Mutating a nanobody against a HigA family antidote protein

Target, an addiction module antidote protein of the HigA family: MDTPITPGEILLEEYLKPMGISQNAMARAIGVAPRAINEIVHAKRSITPQMSMRFGVFFGQSEDFWHGIQVECDFRTLRKEAKKITEHVLPAESLMVSEDK

Starting nanobody: EVQLVESGGGLVQAGDSLRLSCTASGRTSDISHMAWFRQAPGKEREFVSVILLLVGVGDYADSVRGRFSISADSAKNTVYLQMNSLKPEDTAVYYCAVLPSGVPVRRWKSGDGGHWGQGTQVTVSS

Co-folded model of the target and the binder:
Amino acid sequence: MDTPITPGEILLEEYLKPMGISQNAMARAIGVAPRAINEIVHAKRSITPQMSMRFGVFFGQSEDFWHGIQVECDFRTLRKEAKKITEHVLPAESLMVSEDK
Amino acid sequence: EVQLVESGGGLVQAGDSLRLSCTASGRTSDISHMAWFRQAPGKEREFVSVILLLVGVGDYADSVRGRFSISADSAKNTVYLQMNSLKPEDTAVYYCAVLPSGVPVRRWKSGDGGHWGQGTQVTVSS
């Protein structure tokens, strides 16, 4: 059973550390508070579309690449709980009302 | 040391599809990204697509976005490039690459390190 990977782990371990870039230096380069980068790294904040655009310019990637990573990681995490999340969800047709004459 | 073997190239007509494969062997445990580049005659090698293997998320050059799709099979150490709606402009030798971590893939040059396959020819006739 694999531990869920987070976008913050990817940012730190696959990009910042190998590139020798500190979180503070990245924050300055993309015009955000250091707290924003730190919270993403520690999985306390999601990567929004706006942040994904900033990351795209910074890393030379498309504007939606990091938001795509966030979405993929979120679903990988939630699939482990899929039964609990959906066990009480009714299909829409169960709420449809038959018309009386 | 990593070895990369591409396959799946060929001659097709405009509008057709092809699927390229790249299988990595050797020291594969440290591979973070795998990419496709292409080189047309008389032109520089250009970025096509990359996949972050850990989560299977890909990125694309603007010229192929919406037509090409990259995916991976981690169990086989294999990356695929599905090429749909092919155009004569897509004619090139396609190279699989394993990039150094942290190098901006869209600006990566062959002199920046990494490992390359031998290439597979894709020819799209009008």

The site is mostly helical. The binder's CDR2 covers a hydrophobic patch around target Ile5, Ile10, Phe65 and Ile69, with hydrogen bonds to target Ser62 and Arg76. CDR1 meets target Glu14 and Tyr15, while CDR3 rests on target Pro18, Gly60 and Gln61. Numbering runs sequentially along each chain, and residues belong to the binder unless marked as the target's. Every structure and binding effect described here is computed, not measured.

Variant 1. Gly56Asn + Val57Tyr + Gly58Asp rewrites a stretch of CDR2. Val57 sits against target Phe65, Gly68, Ile69 and Glu72, while the flanking glycines graze target Arg76 and Phe65. What these mutations produce is weaker predicted binding. The nanobody adopts a different pose, with Tyr57 on target Pro18 and neither neighbour in lasting contact. Tyrosine may be too large for the valine's place, or the loop may need its glycines.

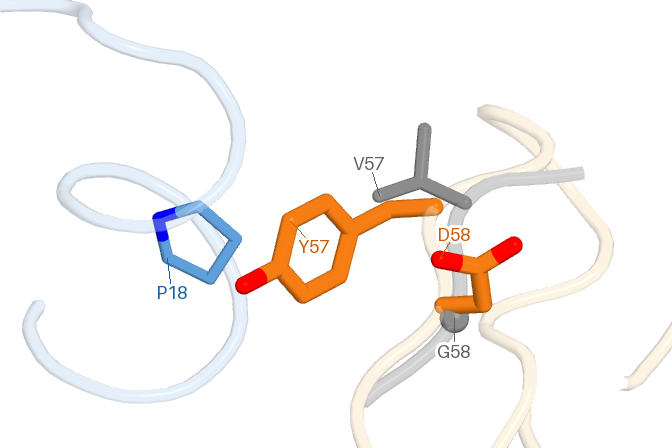
Val57Tyr and Gly58Asp near target Pro18, with the earlier binder superposed on the variant's pose, old side chains in gray, new ones in orange and target residues in blue. The close-ups each come from a single predicted structure, whose polar contacts are dashed; some don't hold up in repeat predictions, and the text doesn't count them.

Variant 2. Asp30Ser removes a charge from a CDR1 position that has no lasting contact with the target. With this mutation, predicted binding comes out about equal to the running best, still the starting design. Serine makes no stable contact either, which probably explains the indifference.

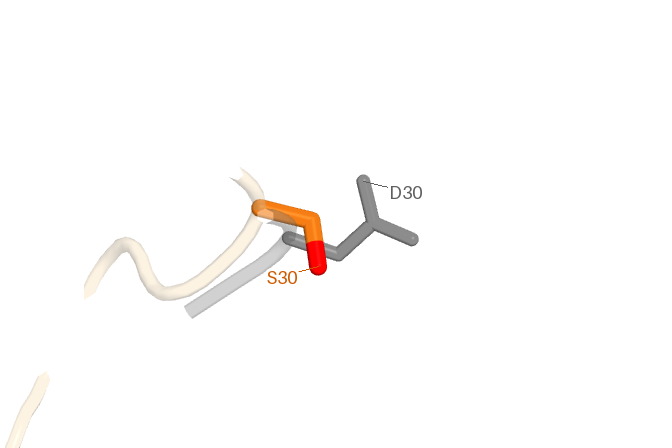
Asp30Ser, with no target residue near enough to draw.

Variant 3. Leu52Ile + Asp59Leu changes two CDR2 residues. Leu52 lies on target Ile10 and Ile69, and Asp59 hydrogen-bonds to the backbone and side chain of target Ser62 while leaning on target Phe65. When the pair is introduced, the modelled complex is far weaker. No reliable pose emerges. Leucine cannot replace the aspartate's hydrogen bonds, a plausible cause, though the altered branching at position 52 may also matter.

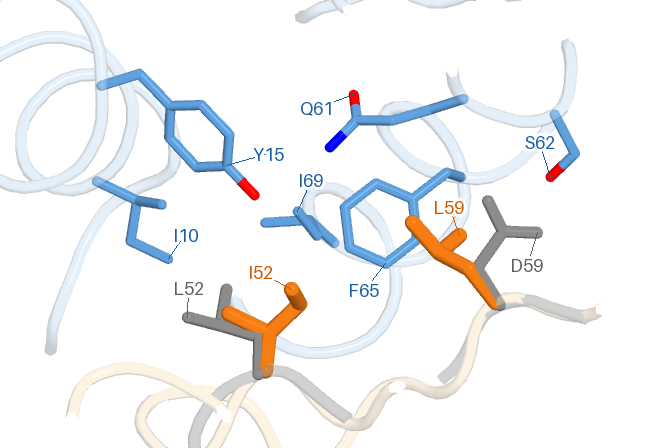
Leu52Ile and Asp59Leu, superposed on the earlier pose, among target Ile10, Ser62, Phe65 and Ile69.

Variant 4. Ser32Arg replaces a CDR1 serine that hydrogen-bonds to target Glu14. Computed binding after the mutation is about the same, and it is not kept. The arginine lies along target Glu14 and forms a salt bridge with it, and Gly102 gains a backbone hydrogen bond to that residue, but His33 loses its packing on target Tyr15. The gains and the loss may cancel.

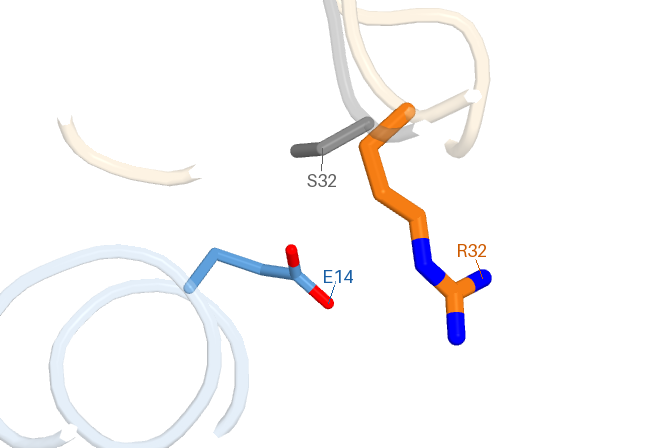
Ser32Arg beside target Glu14.

Variant 5. Gly56Trp + Arg106Tyr puts aromatic rings in CDR2 and CDR3. Gly56 only brushes target Arg76, whereas Arg106 rests against target Gly60 and Gln61. The pair produces weaker predicted binding. Trp56 remains marginal, Tyr106 just skims target Phe59 and Gly60, and framework Arg65 loses its hydrogen bond to target Ser62. Neither ring seems to find a surface that repays the lost contacts.

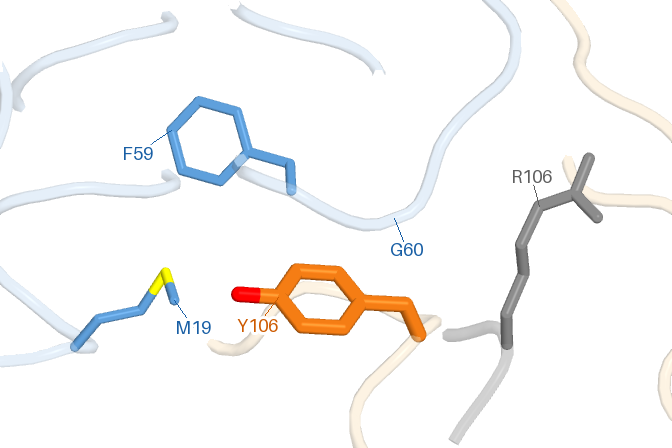
Arg106Tyr near target Met19, Phe59 and Gly60, with the earlier binder superposed on the variant's pose.

Variant 6. Ser32Arg + Asp59Tyr + Arg107Lys involves all three CDRs. Ser32 bonds to target Glu14, Asp59 holds target Ser62, and Arg107 lightly contacts the target from Val57 to Gly60. With these mutations, predicted binding comes out far weaker than for the running best. The nanobody cannot be placed with confidence. Ser32Arg alone is neutral and lysine keeps the charge at 107, so suspicion falls on the loss of Asp59, without proof.

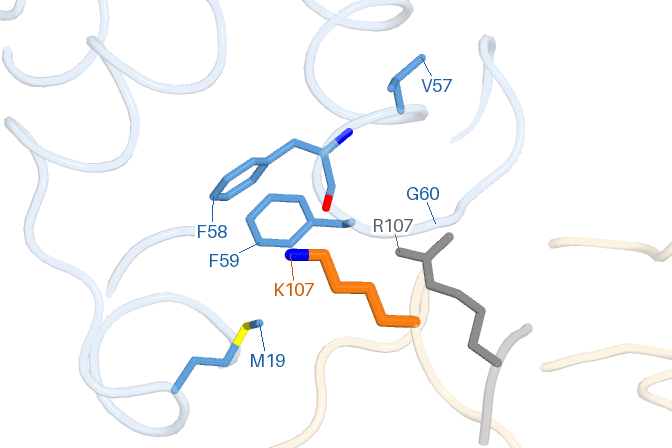
Arg107Lys, superposed on the earlier pose, near target Met19, Val57, Phe58, Phe59 and Gly60.

Variant 7. Leu52Phe + Arg107Asn enlarges the leucine on target Ile10 and Ile69 and shortens the arginine at the edge of target Gly60 and its neighbours. When both are introduced, the modelled complex is far weaker. There is no trustworthy pose from which to read contacts. A rigid ring could crowd the hydrophobic patch, but its effect cannot be separated from the loss of Arg107.

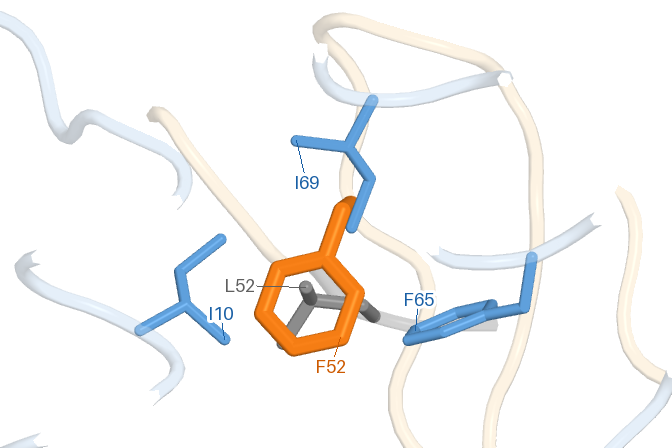
Leu52Phe with target Ile10, Phe65 and Ile69.

Variant 8. Ser32Gly removes the side chain that hydrogen-bonds to target Glu14. Predicted binding afterwards is essentially unchanged, so the starting design remains the running best. Glycine hardly reaches target Glu14, while Arg106 gains a hydrogen bond to the backbone of target Gly60. With both arginine and glycine tolerated, the serine's bond appears to contribute little.

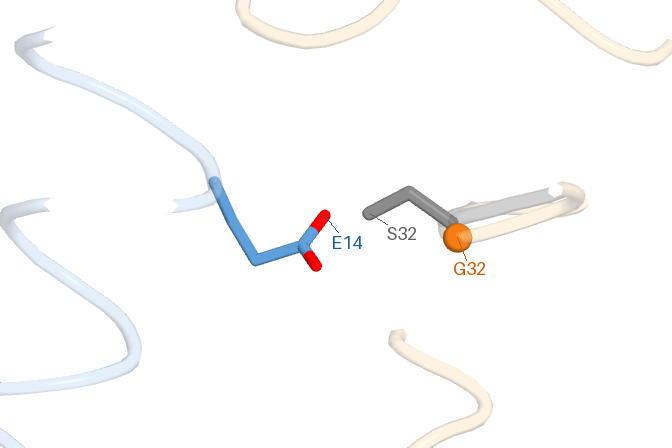
Ser32Gly beside target Glu14.

Variant 9. His33Gln + Pro104Ile replaces a CDR1 histidine that bonds to and packs against target Tyr15, and a CDR3 proline that grazes target Phe59. What the pair produces is tighter predicted binding, and it becomes the running best. Gln33 keeps only a faint contact with target Tyr15, and Ile104 lightly meets target Met19, Phe59 and Gly60. Gly102 and Arg106 gain hydrogen bonds to the backbones of target Glu14 and Gly60, respectively. Removing the proline may let CDR3 settle closer, although neither mutation is tested alone.

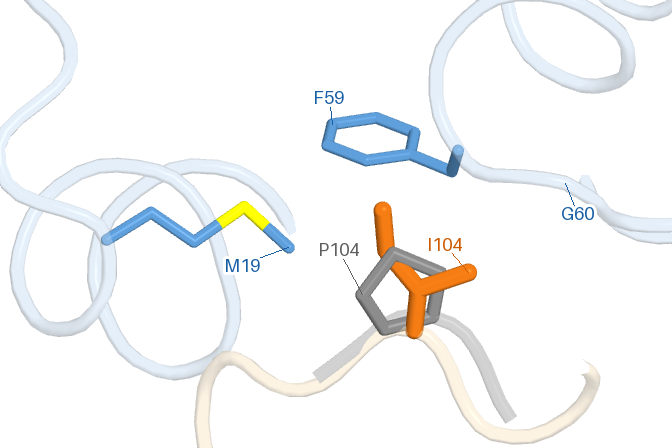
Pro104Ile with target Met19, Phe59 and Gly60.

Variant 10. Asp30Ser + Leu54Val + Trp108Leu changes one interface residue and two with no lasting target contact. Leu54 lies on target Ile5, and its backbone bonds to target Arg76. With these mutations, computed binding comes out stronger than for the running best, and all three carry forward. Val54 touches both Ile5 and Ile10 of the target, while Val55, Ser101 and Ile104 gain packing on target Glu72, Glu14 and Met19, respectively. Leu52 leaves target Ile10, and Ser101 loses a hydrogen bond to target Glu14. The compact valine may seat the nanobody better, though Trp108Leu could act indirectly.

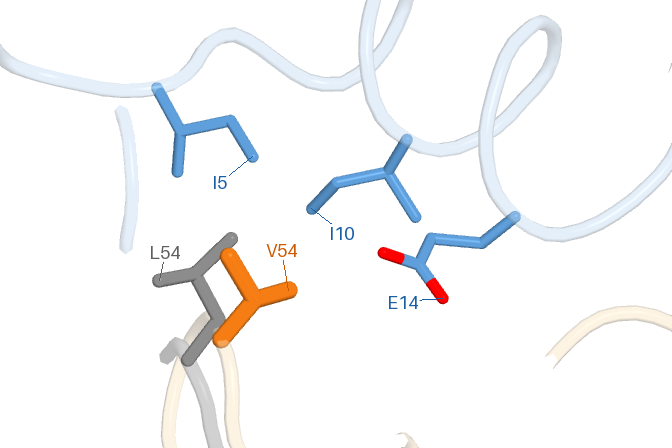
Leu54Val with target Ile5, Ile10 and Glu14.

Variant 11. Leu99Phe enlarges a CDR3 residue that makes no stable contact with the target. When it is introduced, the modelled complex is tighter, giving a new running best. Phe99 also stays off the target, yet Ile104, Arg106 and Arg107 gain packing on target Tyr15, Gln61 and Gly60, respectively, as Ser101 leaves target Pro18. The effect looks indirect, perhaps because the ring supports CDR3 in a shape that fits the site.

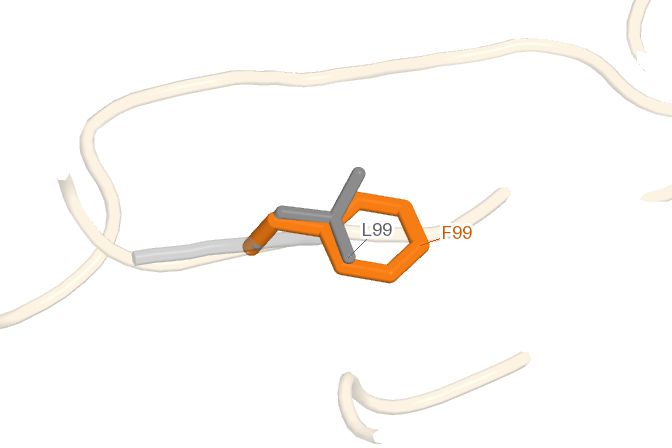
Leu99Phe, with no target residue near enough to draw.

Variant 12. Val55Tyr replaces a CDR2 valine that sits on target Ile10 and Glu72 and bonds through its backbone to target Arg76. Predicted binding after this mutation is far weaker. Yet the tyrosine hydrogen-bonds to the backbone of target Ile5 and contacts target Ile5, Ile10, Ile69, Glu72, Cys73 and Arg76. The backbone bond to target Arg76 disappears, as does the packing of Val57 on target Glu72. The contacts do not explain so large a drop, though strain from the bulky ring is possible.

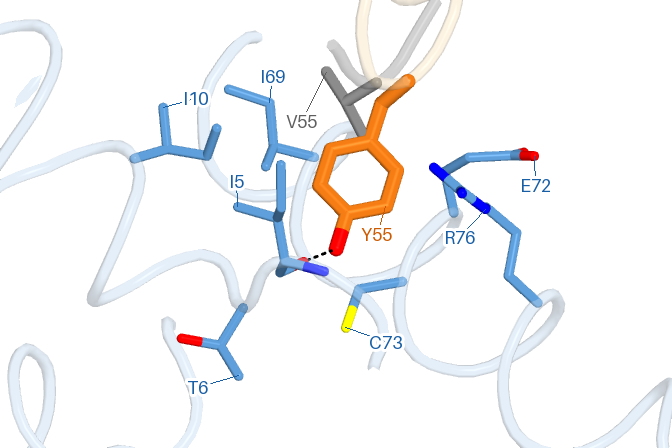
Val55Tyr among target Ile5, Ile10, Ile69, Glu72, Cys73 and Arg76.

Variant 13. Gly58Tyr + Asp59Gly + Ser101Tyr alters the glycine skimming target Phe65, the aspartate bonded to target Ser62 and the CDR3 serine against target Glu14. Together they produce far weaker predicted binding. As with the other variants that replace Asp59, no dependable pose is found. That pattern suggests the aspartate is an anchor, although either new tyrosine could also obstruct docking.

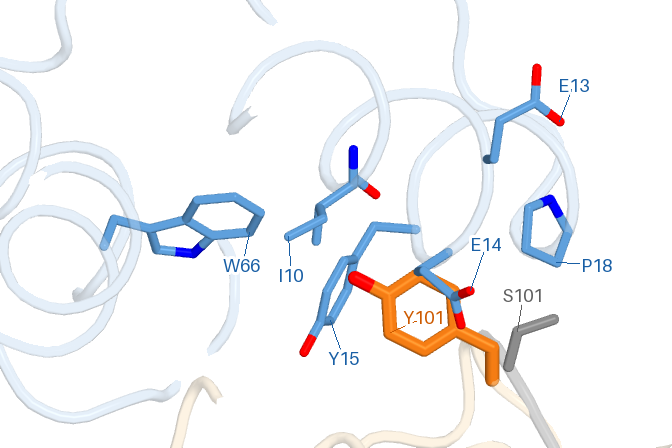
Ser101Tyr, superposed on the earlier pose, near target Glu13, Glu14, Tyr15 and Pro18.

Variant 14. Gly56Ser adds a small polar side chain where CDR2 brushes target Arg76. With it, predicted binding comes out about equal to the running best, which keeps its glycine. Serine makes the same marginal contact, so it seems to fit without adding anything useful.

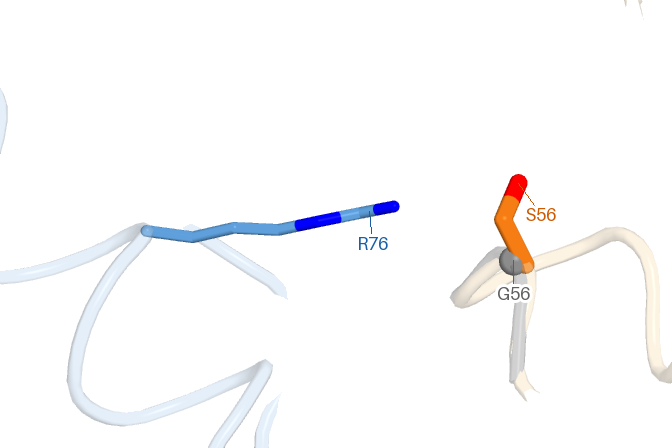
Gly56Ser beside target Arg76.

Variant 15. Gly56Ser + Ser101Phe repeats that mutation near target Arg76 and enlarges the serine lying against target Glu14. When the pair is introduced, the modelled complex is weaker. Phe101 still rests on target Glu14, while Val55 shifts its packing from target Glu72 to target Arg76. Because Gly56Ser alone is neutral, the phenylalanine is the likely cause, perhaps because a large nonpolar ring suits this acidic surface poorly.

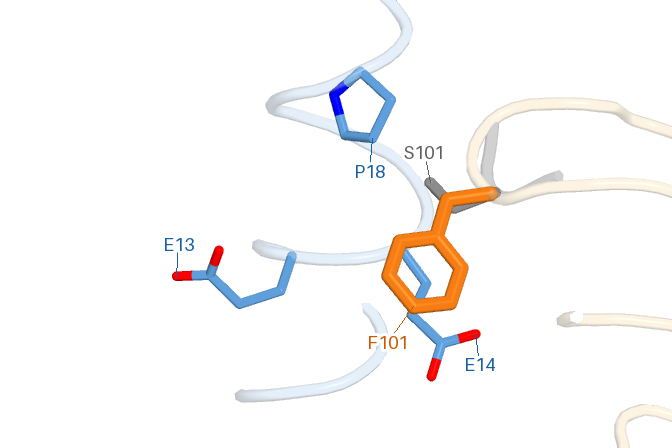
Ser101Phe with target Glu13, Glu14 and Pro18.

Variant 16. Ile104Ser + Arg107Asn shortens two CDR3 side chains. Ile104 nestles among target Tyr15, Met19 and Phe59, and Arg107 lies on target Gly60. Computed binding after these mutations is weaker, and the running best stands. Ser104 hydrogen-bonds to the backbone of target Phe59, Asn107 only grazes target Phe59 and Gly60, and Ser32 loses its bond to target Glu14. The new hydrogen bond apparently cannot make up for the packing lost at both positions.

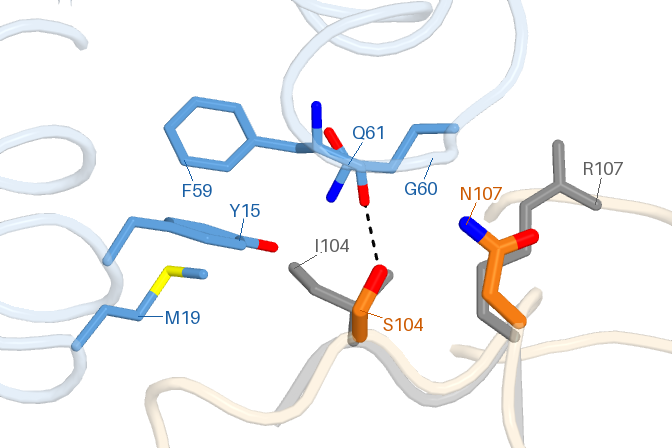
Ile104Ser and Arg107Asn with target Tyr15, Met19, Phe59, Gly60 and Gln61.

The best design overall is variant 11, which carries Asp30Ser + His33Gln + Leu54Val + Leu99Phe + Pro104Ile + Trp108Leu. It is predicted to bind far better than the starting nanobody, and its interface is modelled with confidence.

Final sequence: EVQLVESGGGLVQAGDSLRLSCTASGRTSSISQMAWFRQAPGKEREFVSVILLVVGVGDYADSVRGRFSISADSAKNTVYLQMNSLKPEDTAVYYCAVFPSGVIVRRLKSGDGGHWGQGTQVTVSS

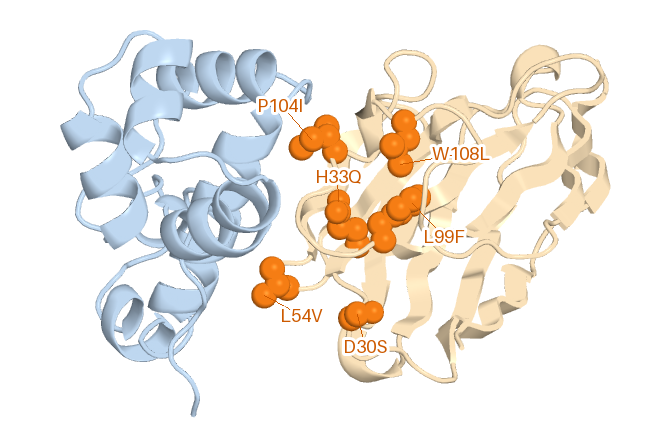
The whole final complex, with the target in pale blue, the binder in pale orange and the side chains that differ from the start as orange spheres.

Against this target, the predictions favor compact hydrophobic side chains in CDR2. Val54, Val55 and Val57 cover the patch around target Ile5, Ile10, Phe65 and Ile69, with the backbone at 54 and 55 bonding to target Arg76. Beside them, Asp59 supplies a short acceptor for target Ser62, and framework Arg65 pairs with target Asp64. Both Asp59 and Leu52 look worth keeping, although they are only ever changed alongside other residues.

In CDR3, the predictions favor a small residue at 101, a backbone bond from Gly102 to target Glu14, and a hydrophobic side chain at 104 for target Tyr15, Met19 and Phe59. Arginines at 106 and 107 lie along target Gln61 and Gly60, and phenylalanine at 99 helps from outside the interface. Positions 30 and 32 tolerate the single changes tried, as does 56. The main thing to avoid is added aromatic bulk at the contact surface: every variant with a new ring at 52, 55 to 59, 101 or 106 is predicted to bind more weakly, even when the ring touches more of the target.